The binder, an antibody Fv, covered a patch of strands and loops on a cupin domain-containing protein from Terriglobus, a surface where exposed backbone and small nonpolar side chains lay among charged ones.

Target sequence: MKYLFGATFALAVVASPLVAQTAVPPSDMVTAATLRSTGDDLLKQARASKDGIAFKVLLTRPDGAEQLAVRVKSGQGEWHQDFADVLIGLEGEAEVVTGGTVVNAKDTAPGEKRGDSVSGGKRQPFHAGDAIRIEPGTPHQMILKPGSTFRYFVVKVRAK

Starting heavy and light chains: VH: EVQLVQSGAEVKKPGESLKISCKGSGYDIEKLLIGWVRQMPGKGLEWMGIINMVFGNTRYSPSFQGQVTISADKSITTAYLQWSSLKASDTAMYYCARQDYESLDPDYLLWGQGTLVTVSS VL: DIVMTQTPLSSPVTLGQPASISCRSSQSLKDSNGDYLLSWLQQRPGQPPRLLIYEASNRASGVPDRFSGSGAGTDFTLKISRVEAEDVGVYYCMQDVDIPYTFGGGTKVEIK

Backbone model:
């Protein structure tokens, strides 16, 4: 249960209890100013976190979700059955590994596997401004150099 | 305050269907994994399966796969446990449980009060 | 599946004396972050289970200091430093590192 919230489907949005989340507007913008201020807060959280990551779900819909994530450490090996991840780099540098095998994989929640790392995949530089789509069932891992940080936007697209 | 409230006790006959519920209240509906646990009279706890309330995907213990259906209605923050044809051996207490989750705080398991199901001819 | 084995099955204890409950898993309960995903639950007579300890050693909110958890890898212990009357019940260990989640068989603590 603890790992459901890894940067994928952990819907740990602490929504204001005063807001009724009833209507879906035709459009819903997250401004650059909001992304910056949210990212600054998430960076503080990530530095305080044992896992070296913090994220906030900005938007949830029946077909997916939008999140902002900030890392100060490399991620775990991840695998998702039920959605694709579209990652968009916003600030900093990382590498992304896709494909291969999740090392010491555990079924941590429905449709989710987590493990120590990904072995045997394709490792690519991933910079601010880059975008990558990672299909459902594709192992992946974010890699950071020690001392670096990385901010990225995530669009989760429900499979089928 | 956060609570899980289960539907009331049931007395049924073999072959009947049943659907029991577990409703969350005082809680943000977007934070829910709901598991179901069986406790047979005088016995220990058995994990039956779990549902992601947001996306509806489920996993079952091998012992319960095909024996029960776990489902949810996220619009009312409610999970369900359902039998298509009850057996006398389904007589037990059934608990739902969920995890309250914050990114920086410790995990915390929250348990419902239980639903007693009695199946007798 | 991860098998969880608890000992003893029954622990009759004199009020004010310590109790110690062991849980052994068939595999390491260490997750990819290095935490041990082992919980201890208390079930008082006629009540639902209640979380006492999470991640092997952390007390849940509102749990008295007389309860402590320890262990690593596959071997874990719950200790009650001074058993009180309200501590009567059945104690379970549980893992949620890998589906299917599994429980130990339970240990009944009772006052002799």
């Amino acid at each position: 249960m603890k790992y459901l919230f890894g940067a994928t489907f952990a819907l740990a949005v602490v929504a204001s209890p005063l807001v009724a989340q009833t209507a879906v507007p035709p459009s819903d913008m997250v401004t650059a100013a909001t992304l910056r201020s949210t990212g600054d807060d998430l960076l503080k959280q990530a530095r305080a976190s044992k896992d070296g990551i913090a994220f906030k779900v900005l938007l949830t819909r029946p077909d997916g979700a939008e999140q902002l994530a900030v890392r100060v450490k490399s991620g775990q090996g991840e695998w998702h059955q039920d959605f694709a991840d579209v990652l968009i780099g916003l600030e900093g540098e990382a590498e992304v590994v896709t494909g291969g095998t999740v090392v010491n994989a555990k079924d941590t929640a429905p449709g989710e596997k987590r493990g120590d790392s990904v072995s045997g995949g394709k490792r690519q530089p991933f910079h601010a401004g880059d975008a990558i789509r990672i299909e459902p069932g594709t192992p992946h891992q974010m890699i950071l150099k020690p001392g670096s940080t990385f901010r990225y936007f995530v669009v989760k697209v429900r499979a089928k | 305050e956060v609570q899980l409230v289960q539907s009331g006790a049931e007395v049924k006959k073999p072959g009947e269907s049943l659907k029991i519920s577990c409703k969350g209240s005082g809680y943000d509906i977007e934070k829910l994994l709901i598991g179901w646990v069986r406790q047979m009279p005088g016995k220990g706890l058995e994990w039956m399966g779990i549902i992601n309330m947001v996306f509806g995907n489920t996993r079952y213990s091998p012992s319960f796969q095909g024996q029960v259906t776990i489902s949810a209605d996220k619009s009312i923050t409610t999970a369900y446990l359902q039998w298509s044809s009850l057996k006398a051996s389904d007589t037990a207490m059934y608990y739902c449980a969920r995890q309250d989750y914050e990114s920086l705080d410790p995990d915390y398991l929250l348990w419902g009060q239980g639903t007693l199901v009695t199946v007798s001819s | 599946d991860i098998v969880m084995t608890q000992t003893p099955l029954s622990s009759p204890v004199t009020l004010g004396q310590p109790a110690s409950i062991s849980c052994r898993s068939s595999q390491s309960l260490k997750d990819s972050n290095g935490d041990y995903l082992l919980s201890w639950l208390q079930q008082r007579p006629g009540q639902p289970p209640r979380l006492l300890i999470y991640e092997a050693s952390n007390r849940a909110s509102g749990v008295p200091d007389r309860f402590s958890g320890s262990g690593a890898g596959t071997d874990f212990t719950l200790k009650i430093s001074r058993v009180e009357a309200e501590d009567v019940g059945v104690y379970y260990c549980m893992q949620d590192v890998d589906i299917p989640y599994t429980f130990g068989g339970g240990t009944k603590v009772e006052i002799k």

All structures and outcomes here were computed rather than measured, with each edit judged at the predicted interface. Numbering runs sequentially along each chain, and binder residues are labelled heavy or light. Each design was made from, and compared with, the best one so far, called the parent sequence.

The first design put methionine in place of heavy Glu30, tyrosine in place of heavy Asn57 and leucine in place of heavy Thr58. Predicted recognition of the target was far poorer. Heavy Asn57, in CDR-H2, had hydrogen-bonded to target Asp82 and the backbone of Pro110, while the other two residues hardly reached the target. That made position 57 the likeliest cause, but the variant could not be placed reliably.

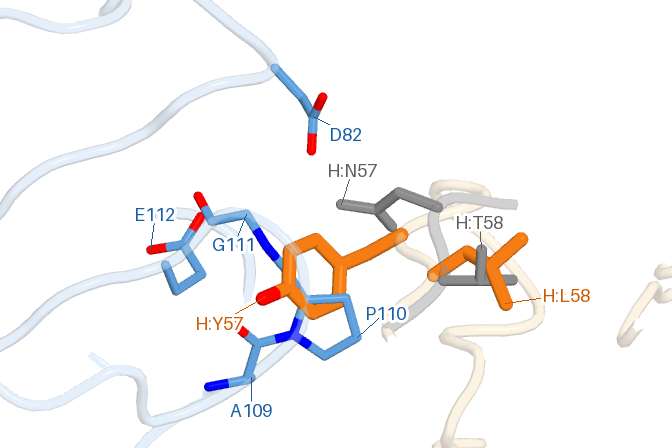
Tyrosine at heavy 57 and leucine at heavy 58, overlaid on the parent pose near target Asp82 and Pro110, with old side chains gray, new ones orange and target residues blue. Only one of the repeated predictions is pictured each time, with dashes for its possible hydrogen bonds; the text counts only contacts that most of the models share.

Histidine in place of heavy Leu104, with leucine in place of light Ile99, seemed to help predicted binding. The histidine, in CDR-H3, grazed target Asp51, where its predecessor had made no lasting contact. Light Leu99, in CDR-L3, kept the backbone hydrogen bond to target Asp107 and the packing against Asp107 and Ala109. The binder shifted, bonding heavy Phe55 through its backbone to target Arg158 and parting light Asp31 from target Tyr3. Neither edit could be credited alone, and both entered the parent sequence.

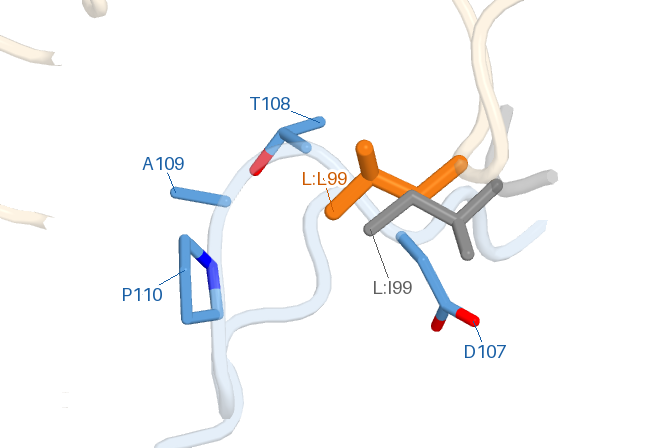
Leucine at light 99 beside target Asp107 and Ala109.

Next came histidine in place of heavy Arg59 and lysine in place of light Ser32. The modelled hold was neither tighter nor looser. The histidine traded a salt bridge with target Asp107 for packing on Pro110, and the lysine, in CDR-L1, moved a hydrogen bond from target Gln76 to the backbone of Gly75. Gains may have offset losses, and the parent sequence stayed.

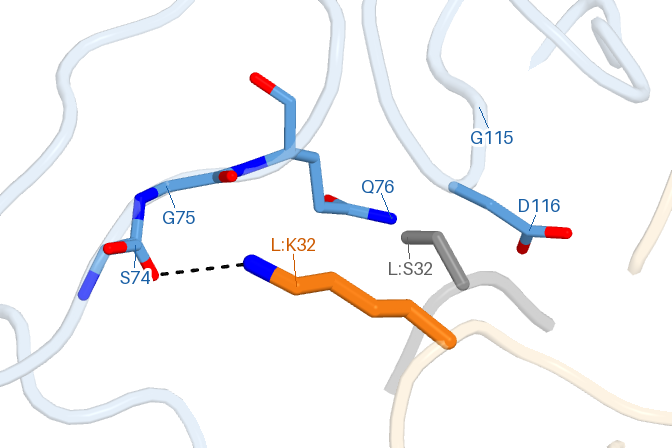
Lysine at light 32 near target Gly75 and Gln76.

With glutamate in place of heavy Lys31 and serine in place of light Asn33, predicted recognition was intact. The glutamate lost the lysine's contact with target Phe55, while the serine hydrogen-bonded to target Asp51, as the asparagine had, and also to Gln76. Neither original side chain looked essential, but neither edit was kept.

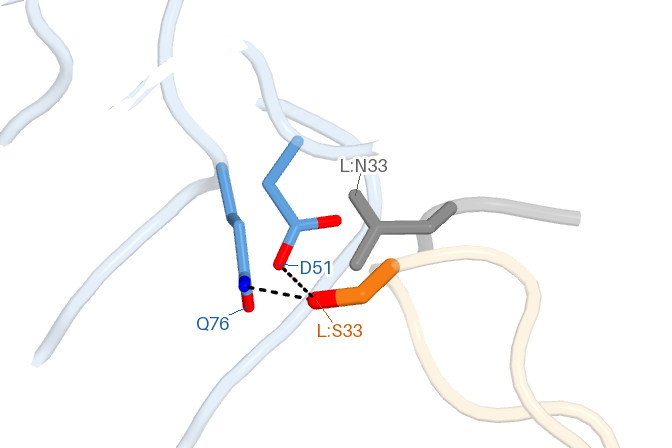
Serine at light 33 with target Asp51 and Gln76.

Leucine in place of heavy Ile50, isoleucine in place of heavy Asn57 and proline in place of light Ser32 together seemed to do little to predicted binding. Heavy 50 still rested on target Pro110. The other positions lost their hydrogen bonds, but the isoleucine lay against target Asp82, Phe83 and Pro110, and the proline against Gln76 and Gly115. Packing may have compensated. The parent sequence was unchanged.

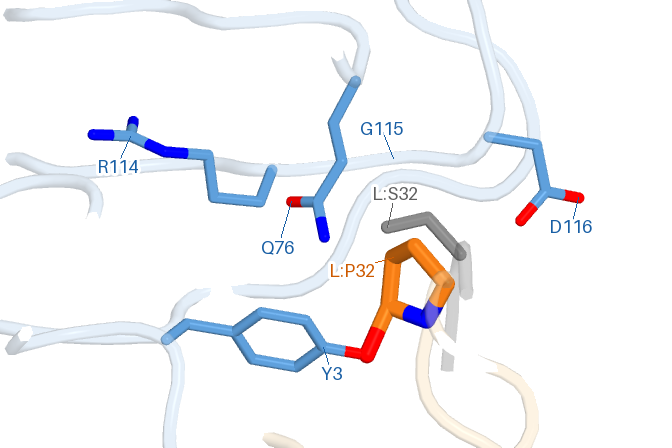
Proline at light 32 near target Gln76 and Gly115.

The next edit was valine in place of light Leu99. The computed hold was far looser, and the edit was dropped. Valine made the same backbone bond to target Asp107 and touched the same residues, so the contacts did not explain the loss. The pose shifted, and perhaps the shorter, β-branched side chain filled the space less well.

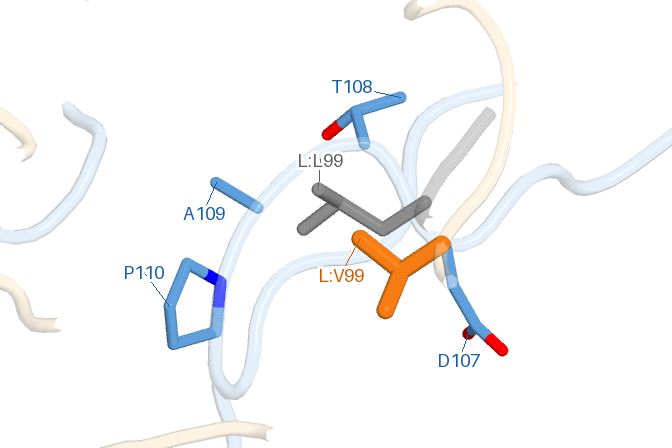
Valine at light 99 beside target Asp107 and Ala109.

In the design with aspartate in place of heavy Glu30, leucine in place of heavy Tyr101 and isoleucine in place of light Leu99, predicted recognition was poorer. Heavy 30 stayed peripheral, heavy 101 moved from target Ala109 to Phe5, and light 99 kept its contacts. Heavy Phe55 lost its backbone bond to target Arg158. No one edit could be blamed, and none was kept.

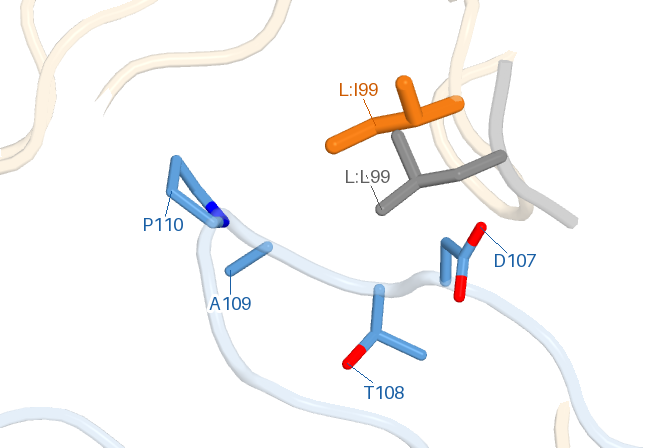
Isoleucine at light 99 along target Asp107 to Pro110.

Aspartate in place of heavy Glu30, arginine in place of heavy Phe55 and glycine in place of light Asp98 seemed to hurt predicted binding badly. No trustworthy pose emerged, and the design was set aside. In the parent, heavy Glu30 only brushed the target, but heavy Phe55 lay on target Phe83, and light Asp98 met target Lys106 and the backbone of Asp107. Arginine may have been repelled by nearby target Lys156 and Arg158, and glycine may have loosened CDR-L3.

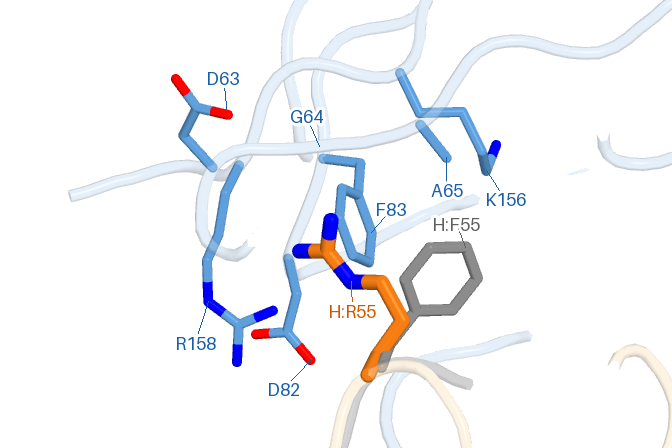
Arginine at heavy 55, overlaid on the parent pose near target Phe83, Lys156 and Arg158.

Then came tyrosine in place of light Leu99 and histidine in place of light Tyr101. The expected hold was far looser, with no dependable pose. Both original residues had hydrogen-bonded to the target backbone, at Asp107 and Thr108 respectively. A bulky ring might have crowded that strand, or histidine might have fallen short of it. Both edits were discarded.

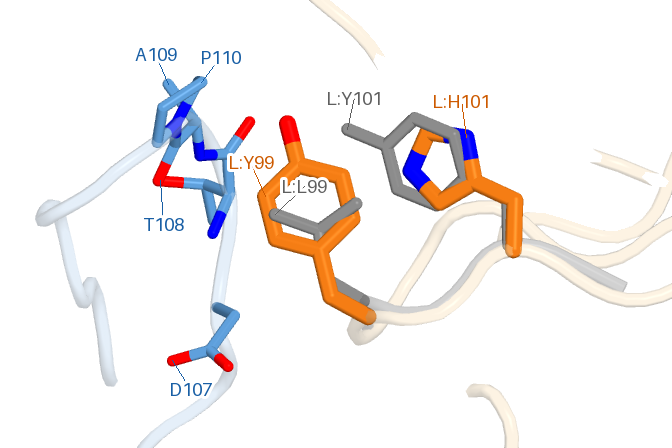
Tyrosine at light 99 and histidine at light 101 near target Asp107 and Thr108.

With asparagine in place of heavy Phe55, predicted recognition was poorer. The asparagine hydrogen-bonded to target Asp82 but gave up the packing on Phe83 and the backbone bond to Arg158. Heavy Asn57 also lost its bond to target Pro110. A small polar group apparently could not replace the aromatic surface, so phenylalanine stayed.

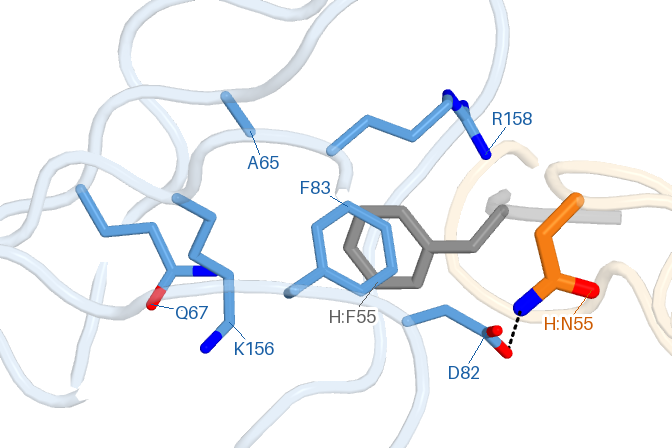
Asparagine at heavy 55 near target Asp82, Phe83 and Arg158.

Histidine in place of heavy Lys31 seemed to do nothing much to modelled binding and was not kept. Contact with target Phe55 gave way to a faint touch on Leu11, again suggesting that this CDR-H1 side chain contributed little.

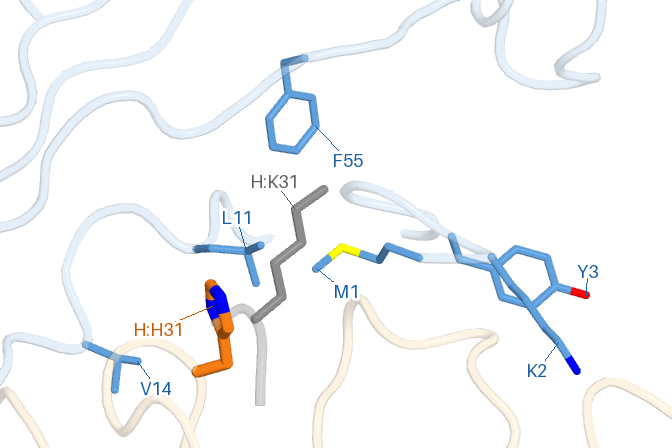
Histidine at heavy 31 with target Leu11 and Phe55.

The following edit was tyrosine in place of heavy Asn52. The predicted hold was tighter. The asparagine had skimmed target Pro110, and the ring only skimmed Ala109 and Pro110, so local contacts explained little. The gain may have come from a shift in pose, which settled heavy Glu30 on target Val57 and moved the hydrogen bonding of light Ser32 from target Gln76 to Asp116. The tyrosine joined the parent sequence.

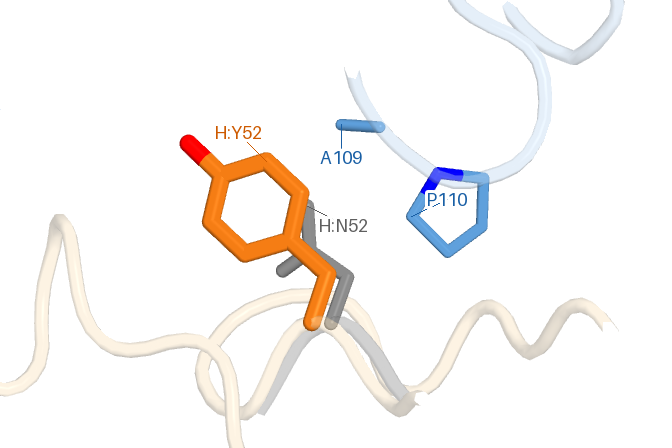
Tyrosine at heavy 52 beside target Ala109 and Pro110.

With tryptophan in place of both heavy Thr58 and heavy Arg59, predicted recognition was far poorer. Heavy 58 remained marginal, while heavy 59 kept target Pro110 but lost the salt bridge to Asp107. An earlier design with histidine there had lost that bridge without evident cost, so the bulk of the rings may have mattered as well. Neither was kept.

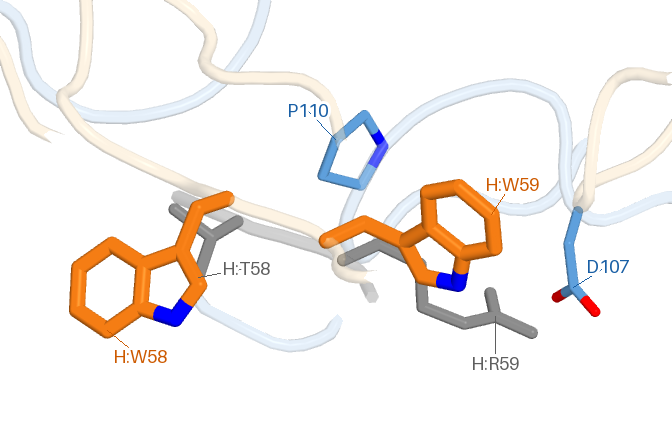
Tryptophans at heavy 58 and 59 near target Asp107 and Pro110.

Threonine in place of heavy Ile50, histidine in place of heavy Phe55 and lysine in place of heavy Arg59 seemed to hurt computed binding. The threonine still met target Pro110, and the lysine preserved the salt bridge. The histidine kept target Phe83 but lost Ala65 and the backbone bond to Arg158. Reduced nonpolar surface was a plausible cause, and the parent sequence stood.

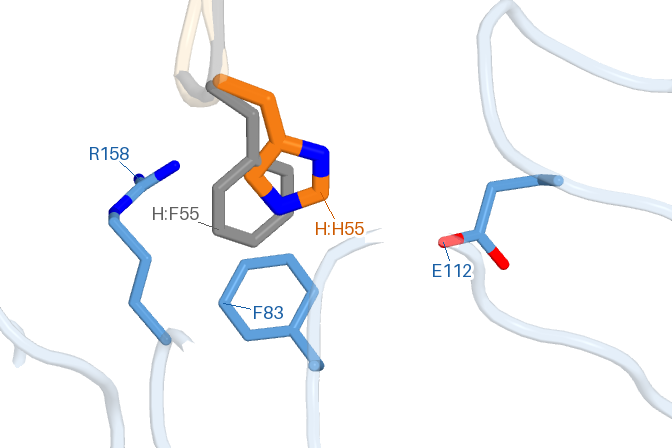
Histidine at heavy 55 near target Phe83 and Arg158, with the parent overlaid on the new pose.

Another design put leucine in place of heavy Glu30, tryptophan in place of heavy Phe55 and histidine in place of heavy Asn57. The modelled hold was tighter. The leucine gave up a salt bridge with target Lys56 but covered nonpolar Ala65 as well as Val57. The tryptophan spread across target Asp82, Phe83, Lys156 and Arg158 and kept the backbone bond; an indole ring suits both aromatic and cationic neighbours. The histidine lost a hydrogen bond to target Arg158, retained the one to Asp82 and extended its packing from Pro110 to Gln81, Asp82 and Gly111. All three edits were carried forward, their separate shares unknown.

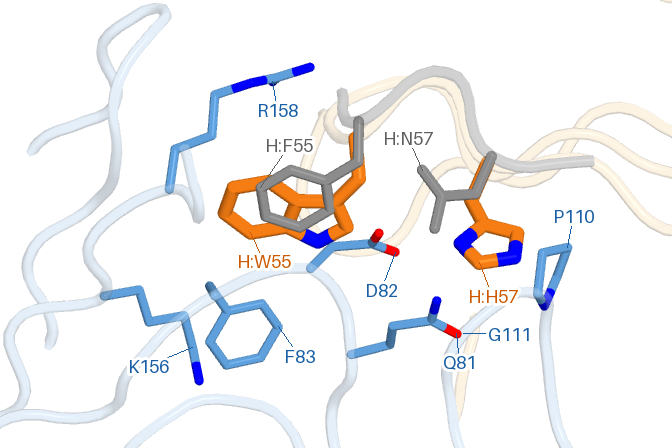
Tryptophan at heavy 55 and histidine at heavy 57 near target Asp82, Phe83, Pro110 and Arg158, with the parent overlaid on the new pose.

With leucine in place of heavy Tyr101 and tyrosine in place of light Asp98, predicted recognition was far poorer. Heavy Tyr101 had by then been hydrogen-bonding to target Thr108 and lying against Thr108, Ala109, Glu112 and Arg114, and leucine offered neither hydroxyl nor ring. Replacing light Asp98 removed a like charge near target Asp107 but may have disturbed its backbone bond there. Without a reliable pose the cause stayed open, and both edits were dropped.

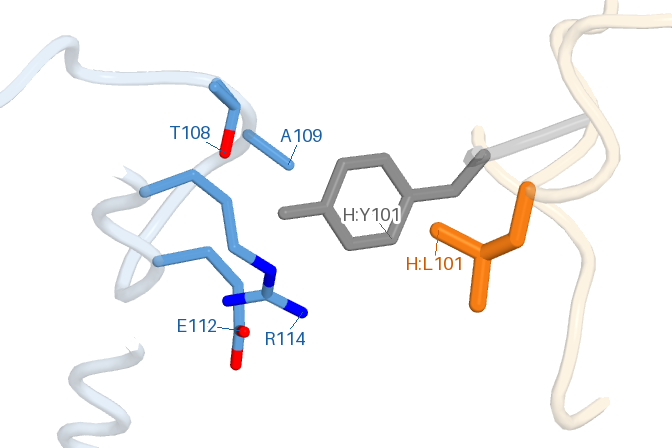
Leucine at heavy 101, overlaid on the parent pose near target Thr108, Glu112 and Arg114.

Serine in place of heavy Tyr52 seemed to hurt predicted binding. In this parent the ring pressed against target Pro110 and Glu112, whereas serine scarcely reached Pro110. As with asparagine, a short side chain apparently left that surface uncovered, so tyrosine stayed.

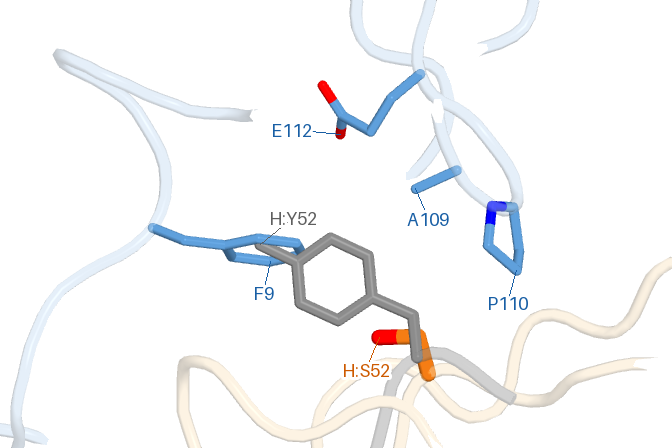
Serine at heavy 52 near target Pro110 and Glu112.

The best design overall carried heavy Leu30, Tyr52, Trp55, His57 and His104, with light Leu99. It was predicted to bind far better than the start, through a confidently modelled interface.

Final heavy and light chains: VH: EVQLVQSGAEVKKPGESLKISCKGSGYDILKLLIGWVRQMPGKGLEWMGIIYMVWGHTRYSPSFQGQVTISADKSITTAYLQWSSLKASDTAMYYCARQDYESHDPDYLLWGQGTLVTVSS VL: DIVMTQTPLSSPVTLGQPASISCRSSQSLKDSNGDYLLSWLQQRPGQPPRLLIYEASNRASGVPDRFSGSGAGTDFTLKISRVEAEDVGVYYCMQDVDLPYTFGGGTKVEIK

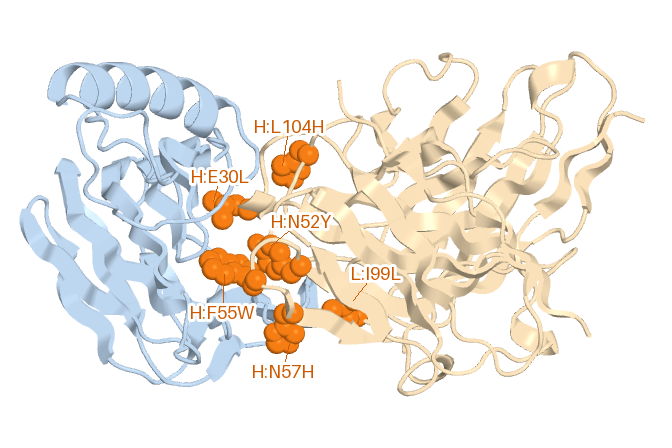
The final complex, with the target pale blue, the binder pale orange and side chains that differ from the start as orange spheres.

The predictions favored a binder that gripped the target from Asp107 to Glu112 with both chains. On the light side, that meant leucine at 99, flanked by Asp98 and Tyr101, all bonding to the target backbone. On the heavy side, it meant tyrosine at 52 over target Pro110, with tyrosine retained at 101 and arginine at 59 facing target Asp107. The neighbouring patch of target Phe83, Lys156 and Arg158 favored a large aromatic at heavy 55, best seen as tryptophan in combination with histidine at heavy 57 and leucine at heavy 30. Heavy 31 and light 32 and 33 appeared tolerant. The clearest things to avoid were valine at light 99 and small polar residues at heavy 52 or 55. Combined edits also argued, less specifically, against paired tryptophans at heavy 58 and 59, arginine at heavy 55, leucine at heavy 101 and replacing light Asp98 or Tyr101.